The target is a DUF3892 domain-containing protein from Cellulomonas.

Target sequence: MSIRITHIRLSDGIRDHEHITDVRWTSREDHGEGVSSSAAVVKWIDKEGGRAFVGSNGTEQRVTTVHPAFGTAHLRTCADGSWTDNLLALDEF

Starting nanobody, numbered sequentially along the chain: DVQLVESGGGSVQAGGSLRLSCAASGKTLSDLGIGWFRQAPGKEREGVAAGRLEYGMLYYADSVKGRFTVSLDNAENTVYLQMNSLKPEDTALYYCAASLSRSMFSLSPENYDYWGQGTQVTVSS

Co-folded model of the target and the binder:
Amino acid sequence: MSIRITHIRLSDGIRDHEHITDVRWTSREDHGEGVSSSAAVVKWIDKEGGRAFVGSNGTEQRVTTVHPAFGTAHLRTCADGSWTDNLLALDEF
Amino acid sequence: DVQLVESGGGSVQAGGSLRLSCAASGKTLSDLGIGWFRQAPGKEREGVAAGRLEYGMLYYADSVKGRFTVSLDNAENTVYLQMNSLKPEDTALYYCAASLSRSMFSLSPENYDYWGQGTQVTVSS
Repeated sequence: MSIRITHIRLSDGIRDHEHITDVRWTSREDHGEGVSSSAAVVKWIDKEGGRAFVGSNGTEQRVTTVHPAFGTAHLRTCADGSWTDNLLALDEF
Repeated sequence: DVQLVESGGGSVQAGGSLRLSCAASGKTLSDLGIGWFRQAPGKEREGVAAGRLEYGMLYYADSVKGRFTVSLDNAENTVYLQMNSLKPEDTALYYCAASLSRSMFSLSPENYDYWGQGTQVTVSS
């Protein structure tokens, strides 16, 4: 099971990774649509090996989880061994 | 083994609401992949909603998004399908399904190991 994140919801209108509260996503297998909290997606990736992506066609980037020593676990995209900010480029919902 | 029993079907006028129940025995539903499916006469069974409810990973087919909602009552080991703004096109036999694979939940029926008997929903104009 893998998903594509298409939209983000931000707390307080602050556009950074720790303020992404919810994501809208589609199944990459059947194109059904869901909305989940960022915390739910973090747990699903960490605990059940869920796979999440941003983008389409040869430009997809894998979503990873980030567990800072201080602060909230959150989602980020990654490419070529480095974190990227493709989640923050998504439209809000 | 897992046994699934649907209930709550019935007849309603367009624009109305119904809540379906799927009570499970044998295994805890929060440990399973869950799906709701429907089959109208002369059509193939289609996925309506699917998810891994313990983590809140839940999604819907385009035809029902915004109108249908799935929820879980862990104490009763029961999953619900709340159906609002019903249309005649929603008329079908509705099934719940469960998968033993925790990472496999989809709108495709072939990924599910256990099925209920179905409950009929009829929506009149």

All structures and binding effects described here come from computation rather than measurement.

## L58S

The binder's Leu58, in CDR2, only grazes target Trp25, Gly34, Val35 and Ser36. L58S is predicted to make binding essentially no different, so the starting design remains the parent, the best design so far and the basis of the next variant. Serine keeps the same faint contacts, which suggests that leucine's bulk contributes little.

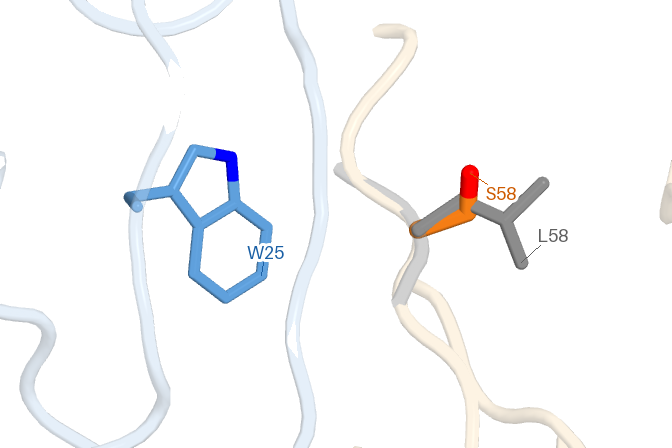
L58S near target Trp25, with the old side chain in gray, the new one in orange and the target in blue. In every panel, a dashed line is a polar contact in that particular model; the discussion ignores those that don't recur across predictions.

## Y59D

Tyr59, in CDR2, lies against target Met1, Trp25, Ser27, Asp30, Gly32 and Glu33, and hydrogen-bonds to Asp30. Compared with the parent, the Y59D variant is predicted to bind far worse. It cannot be placed reliably on the target. Aspartate probably suffers both from losing the ring and from bringing negative charge near the target's Asp30 and Glu33.

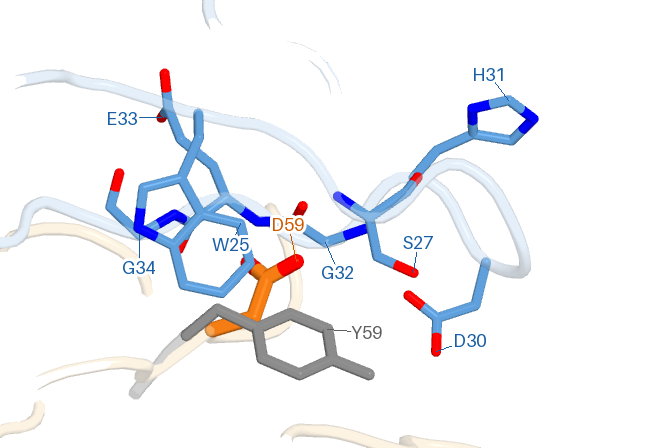
Y59D laid onto the parent's pose, near target Trp25, Asp30 and Glu33.

## L58S and M104K

This variant pairs L58S, at the lightly engaged CDR2 position, with M104K in CDR3, where methionine just brushes target Met1. When the pair is modeled, the complex is stabilized, and both swaps are carried forward.

Ser58 keeps its faint contacts and Lys104 has no steady partner, so direct contacts do not explain the gain. Since L58S alone is neutral, M104K appears responsible, by itself or together with the serine. Its positive charge may suit this acidic target at a distance.

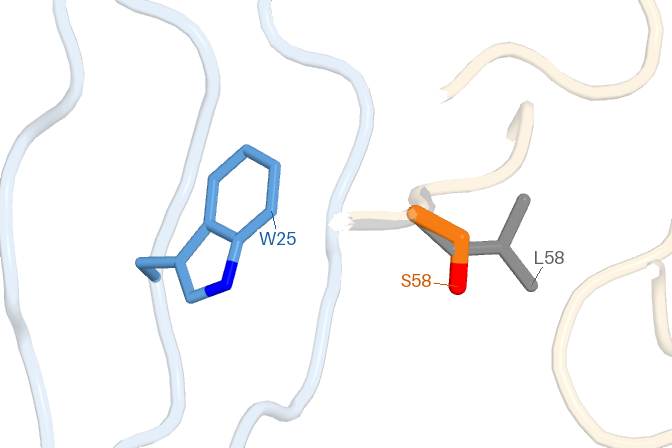
The L58S swap of the pair, near target Trp25.

## Y59T and S108F

Y59T replaces the ring that lies across target Trp25 and its neighbors, while S108F enlarges a CDR3 serine that scarcely reaches target Asp30. Together they make predicted binding far weaker.

Thr59 packs only against target Trp25 and hydrogen-bonds to the backbone of Glu33, while Phe108 meets target Glu29 and Asp30. The binder's Gly56 loses its backbone hydrogen bond to target Ser36. Given the Y59D result, the missing tyrosine is the likelier cause, although the two swaps are not separated.

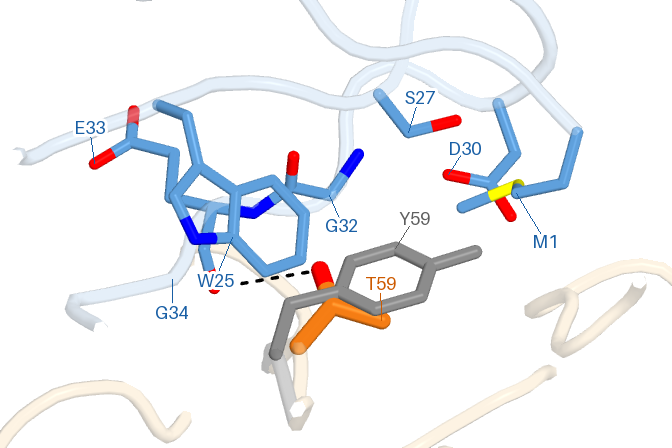
Y59T among target residues including Trp25, Asp30 and Glu33.

## Y59H

Y59H puts a smaller ring in place of the binder's tyrosine, with its broad packing and its hydrogen bond to target Asp30. Set against the parent, the variant has worse computed binding. Histidine keeps that bond and still meets target Met1, Trp25, Gly32 and Glu33, but no longer packs against Ser27 or Asp30. The binder's Lys65 also loses its packing with target Glu33. The hydrogen bond alone seems insufficient without the larger ring's coverage.

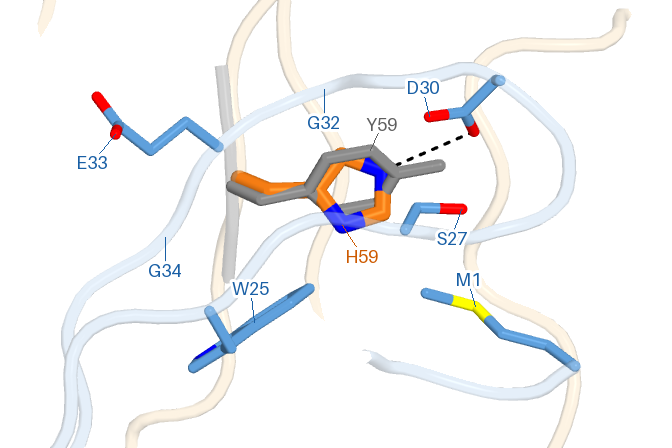
Y59H with target Met1, Trp25, Ser27, Asp30 and Glu33.

## R102Q

In the parent, Arg102 of CDR3 rests against target Glu48 and forms a salt bridge with it. When R102Q is modeled, the stability of the complex is largely unaffected, and the parent is retained. Glutamine keeps the packing without the charge pair. The bridge may be worth little, as often happens when water competes for both charges.

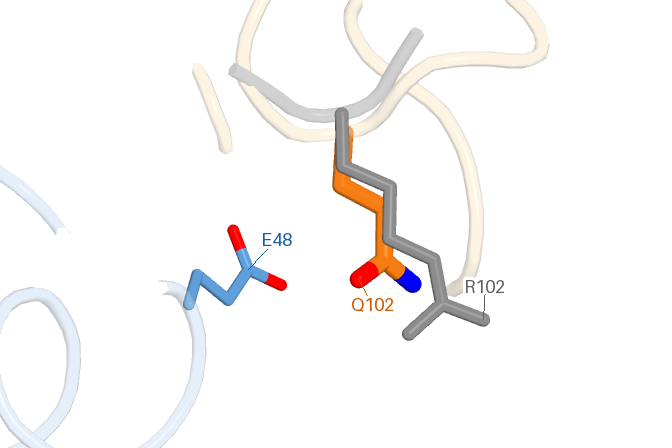
R102Q beside target Glu48.

## Y59S

Y59S keeps a hydroxyl on the binder but removes the ring that spans target Met1, Trp25 and the stretch from Ser27 to Glu33. The swap is predicted to weaken binding. Serine packs only against target Trp25 and Gly32. The binder's Phe105 gains contact with target Trp25, and its Ser106 hydrogen-bonds to target Asp30, but these additions apparently cannot replace the ring.

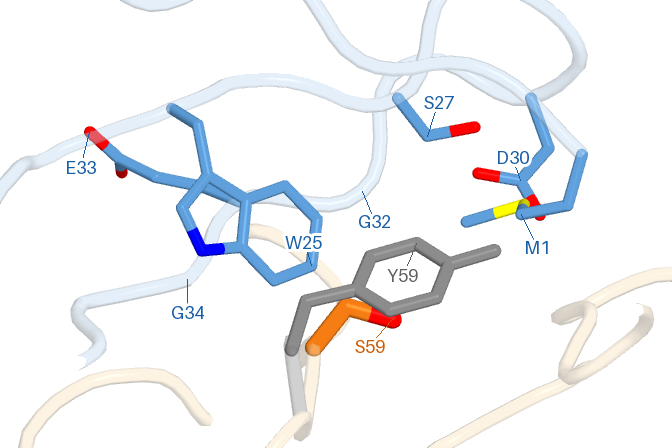
Y59S near target Trp25, Asp30 and Gly32.

## M57D

Met57, in CDR2, sits in a hydrophobic patch formed by the target's strand residue Trp25 and helix residues Val41 and Trp44. The M57D variant is expected to bind far worse than the parent. No dependable bound arrangement emerges. A likely reason is the cost of stripping water from a carboxylate and burying it among nonpolar side chains.

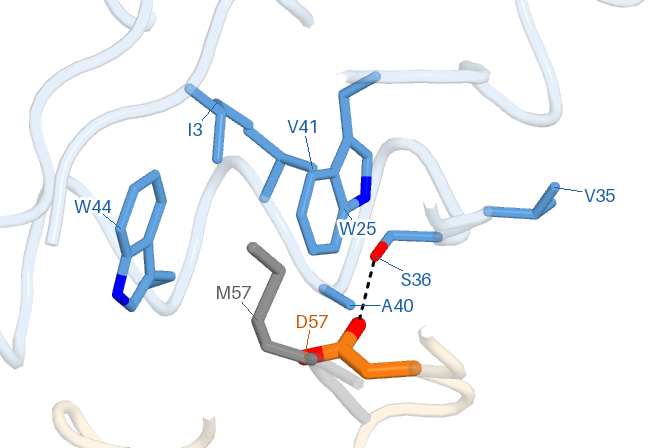
M57D laid onto the parent's pose, among target Trp25, Val41 and Trp44.

## Y55N

Tyr55, in CDR2, lies along the target helix at Lys43, Lys47 and Glu48. With Y55N, the modeled complex is about as stable as before, and the swap is not kept. Asparagine gives up the packing but hydrogen-bonds to target Glu48, against which the binder's Arg52 no longer packs. The new bond may offset these losses, or the ring may contribute little to begin with.

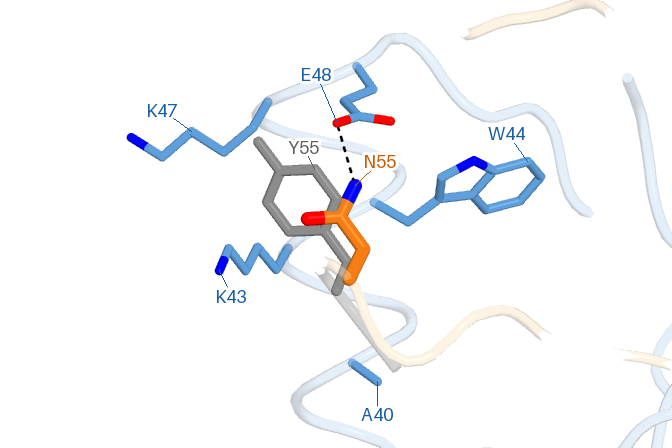
Y55N beside target Lys43, Lys47 and Glu48.

## S58T

The parent's Ser58 makes only glancing contact with target Trp25, Gly34, Val35 and Ser36. S58T leaves predicted binding about the same, so serine stays. Threonine's contacts are just as slight. With leucine, serine and threonine behaving alike, this side chain seems to matter little to the interface.

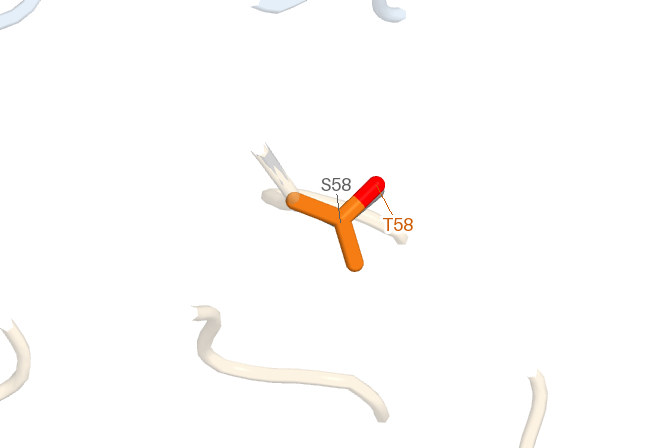
S58T, with no target residue close enough to be drawn.

## R52N and M57F

Two CDR2 residues change together: R52N removes an arginine that packs and pairs with target Glu48, and M57F replaces the methionine lying on target Trp25, Val41 and Trp44. In the computed comparison with the parent, binding is judged worse.

Asn52 hardly reaches target Glu48. Phe57 keeps methionine's partners and adds target Ser36 and Ala40, but the backbone hydrogen bond from binder Gly56 to target Ser36 disappears. The rigid ring may displace the neighboring backbone, though the loss cannot be assigned to either swap alone.

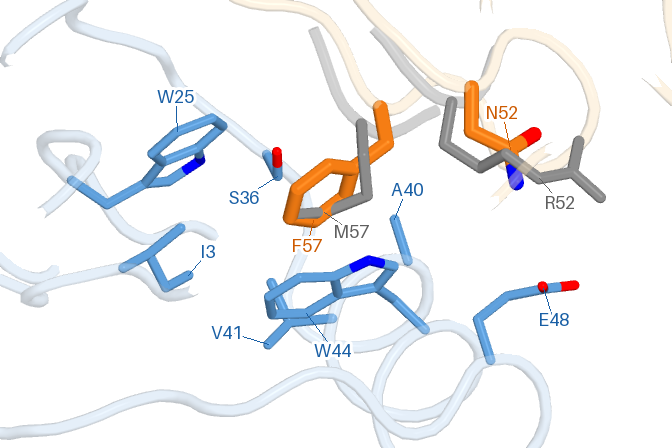
M57F and R52N with target Trp25, Ser36, Val41, Trp44 and Glu48.

## Y59D and S108N

Y59D again removes the binder's broadly packed tyrosine, now alongside S108N at the serine that skims target Asp30. When the pair is modeled, the complex is greatly destabilized. The binder's placement is too uncertain for contacts to be read. Y59D alone has a similar effect, so the variant shows only that Asn108 does not rescue it.

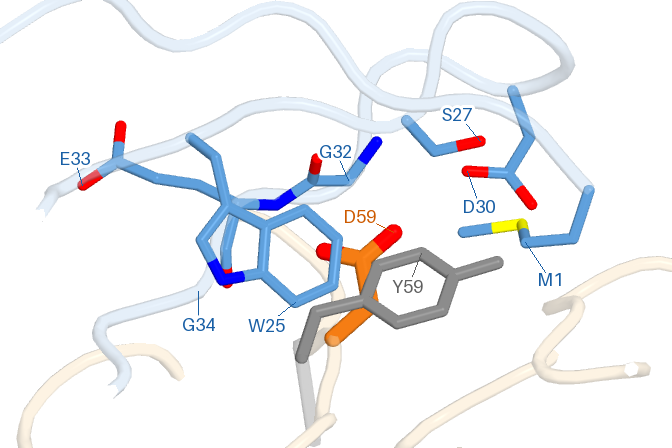
The Y59D swap of the pair laid onto the parent's pose, near target Trp25, Asp30 and Glu33.

## S108Y

Here Ser108 of CDR3, in marginal contact with target Asp30, changes alone. S108Y makes predicted binding stronger, and the variant becomes the parent.

Tyrosine packs against target Asp30 and hydrogen-bonds to the backbone of Glu29, probably spanning a gap that serine is too short to cross. Phenylalanine also reaches this loop in the earlier pairing with Y59T, where the loss of Tyr59 may mask any benefit.

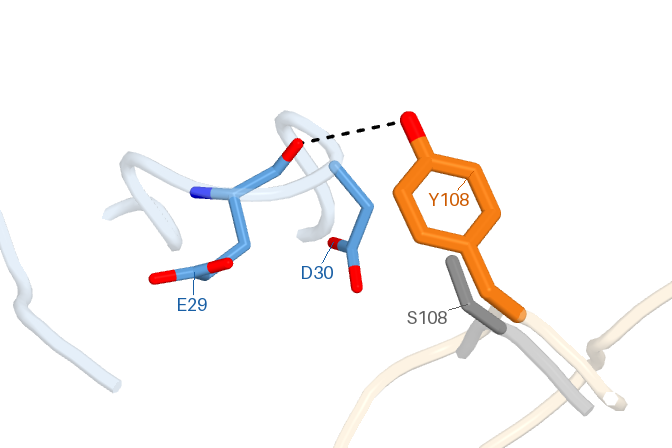
S108Y beside target Glu29 and Asp30.

## R52S

Arg52, in CDR2, leans on target Glu48 and forms a salt bridge with it. The R52S variant is predicted to be roughly equivalent to the parent, and arginine is retained. Serine has no lasting target contact. The binder's Tyr55 gains a hydrogen bond to target Glu48, while its Ser103 loses a backbone bond to target Met1 and its Phe105 stops packing against target Trp44. This salt bridge, too, appears dispensable.

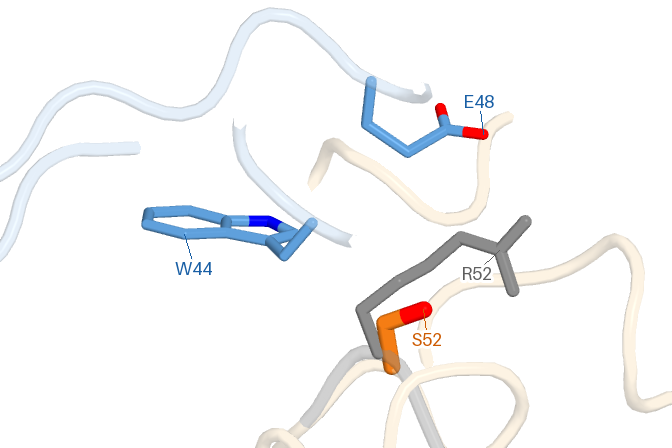
R52S near target Trp44 and Glu48.

## L32S

Leu32, in CDR1, has no consistent contact with the target. When L32S is modeled, the stability of the complex is essentially unchanged, and the parent stands. Serine likewise finds no partner, which probably accounts for the result. The backbone bond between binder Ser103 and target Met1 is again lost without evident cost.

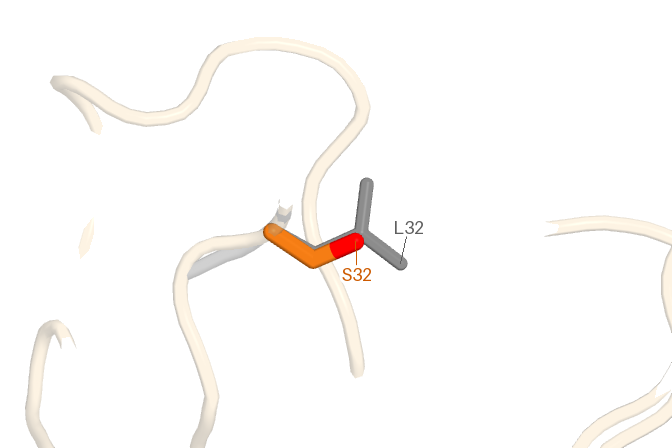
L32S, with no target residue near enough to be shown.

## R102Y

In the current parent, Arg102 packs against target Glu48 without a salt bridge. R102Y makes no appreciable difference to predicted binding and is not adopted. Tyrosine packs against the same glutamate. Taken with R102Q, this suggests a loose contact that charged, polar and aromatic side chains can all supply.

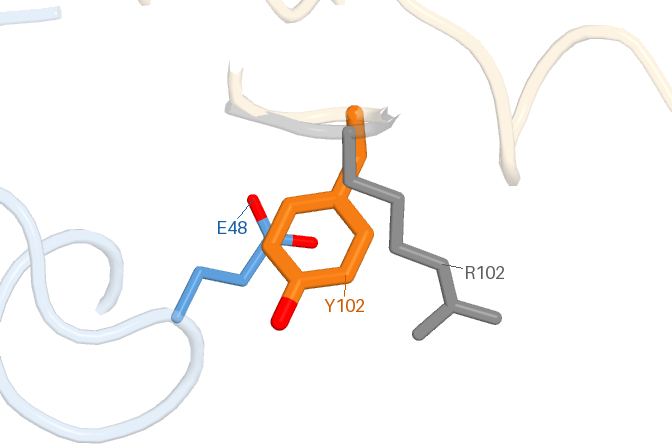
R102Y beside target Glu48.

## Y55I

The parent's Tyr55 now contacts target Lys43, Trp44, Lys47 and Glu48. Compared with that parent, the Y55I variant is predicted to bind better, and the swap is kept.

Isoleucine packs against target Lys43, Trp44 and Glu48 but not Lys47, and the binder's Arg52 loses its packing with target Glu48. No new contact explains the gain. A compact nonpolar side chain may fit this face of the helix better than either tyrosine or the polar asparagine.

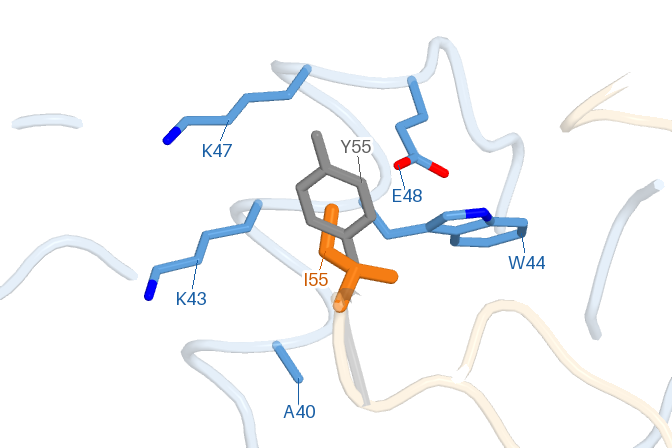
Y55I with target Lys43, Trp44, Lys47 and Glu48.

## The resulting design

The best design carries Y55I, L58S, M104K and S108Y. It is predicted to bind far better than the starting nanobody, and its interface is modeled with confidence.

Final sequence: DVQLVESGGGSVQAGGSLRLSCAASGKTLSDLGIGWFRQAPGKEREGVAAGRLEIGMSYYADSVKGRFTVSLDNAENTVYLQMNSLKPEDTALYYCAASLSRSKFSLYPENYDYWGQGTQVTVSS

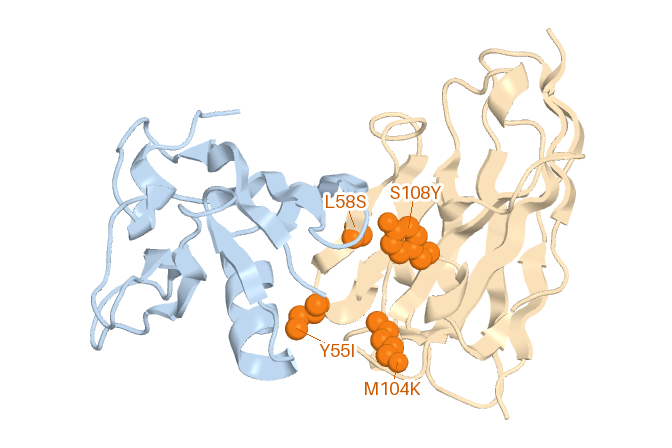
The whole final complex, with the target in pale blue, the binder in pale orange and the side chains that differ from the start as orange spheres.

## What the target favors

The predictions favor an interface centered on the binder's Tyr59 and Met57. Position 59 does best with tyrosine, which covers target Trp25 and its surroundings while hydrogen-bonding to Asp30; every smaller replacement tried fares worse. Position 57 suits a flexible hydrophobic side chain against target Trp25, Val41 and Trp44. Aspartate is strongly disfavored at both positions, and phenylalanine at 57 is disfavored at least in combination with R52N.

Around this core, the predictions favor a compact hydrophobic residue at binder position 55, against the target helix, and tyrosine at 108, reaching the target's Glu29 and Asp30. Lysine at 104 is also favored alongside Ser58, possibly for its charge.

The final model includes backbone hydrogen bonds from binder Gly56, Tyr60, Ser103 and Leu107 to target Ser36, Glu33, Met1 and Asp30, respectively. The binder's Lys65 pairs with target Glu33, and its Phe105 lies against target Met1 and Trp44. None of these binder positions is varied, so their side-chain preferences remain untested.

Binder positions 32, 52, 58 and 102 tolerate the single swaps tried, and neither salt bridge to target Glu48 appears individually necessary. The predictions thus favor preserving the aromatic and hydrophobic core, keeping negative charge out of it, and refining the fit at its edges.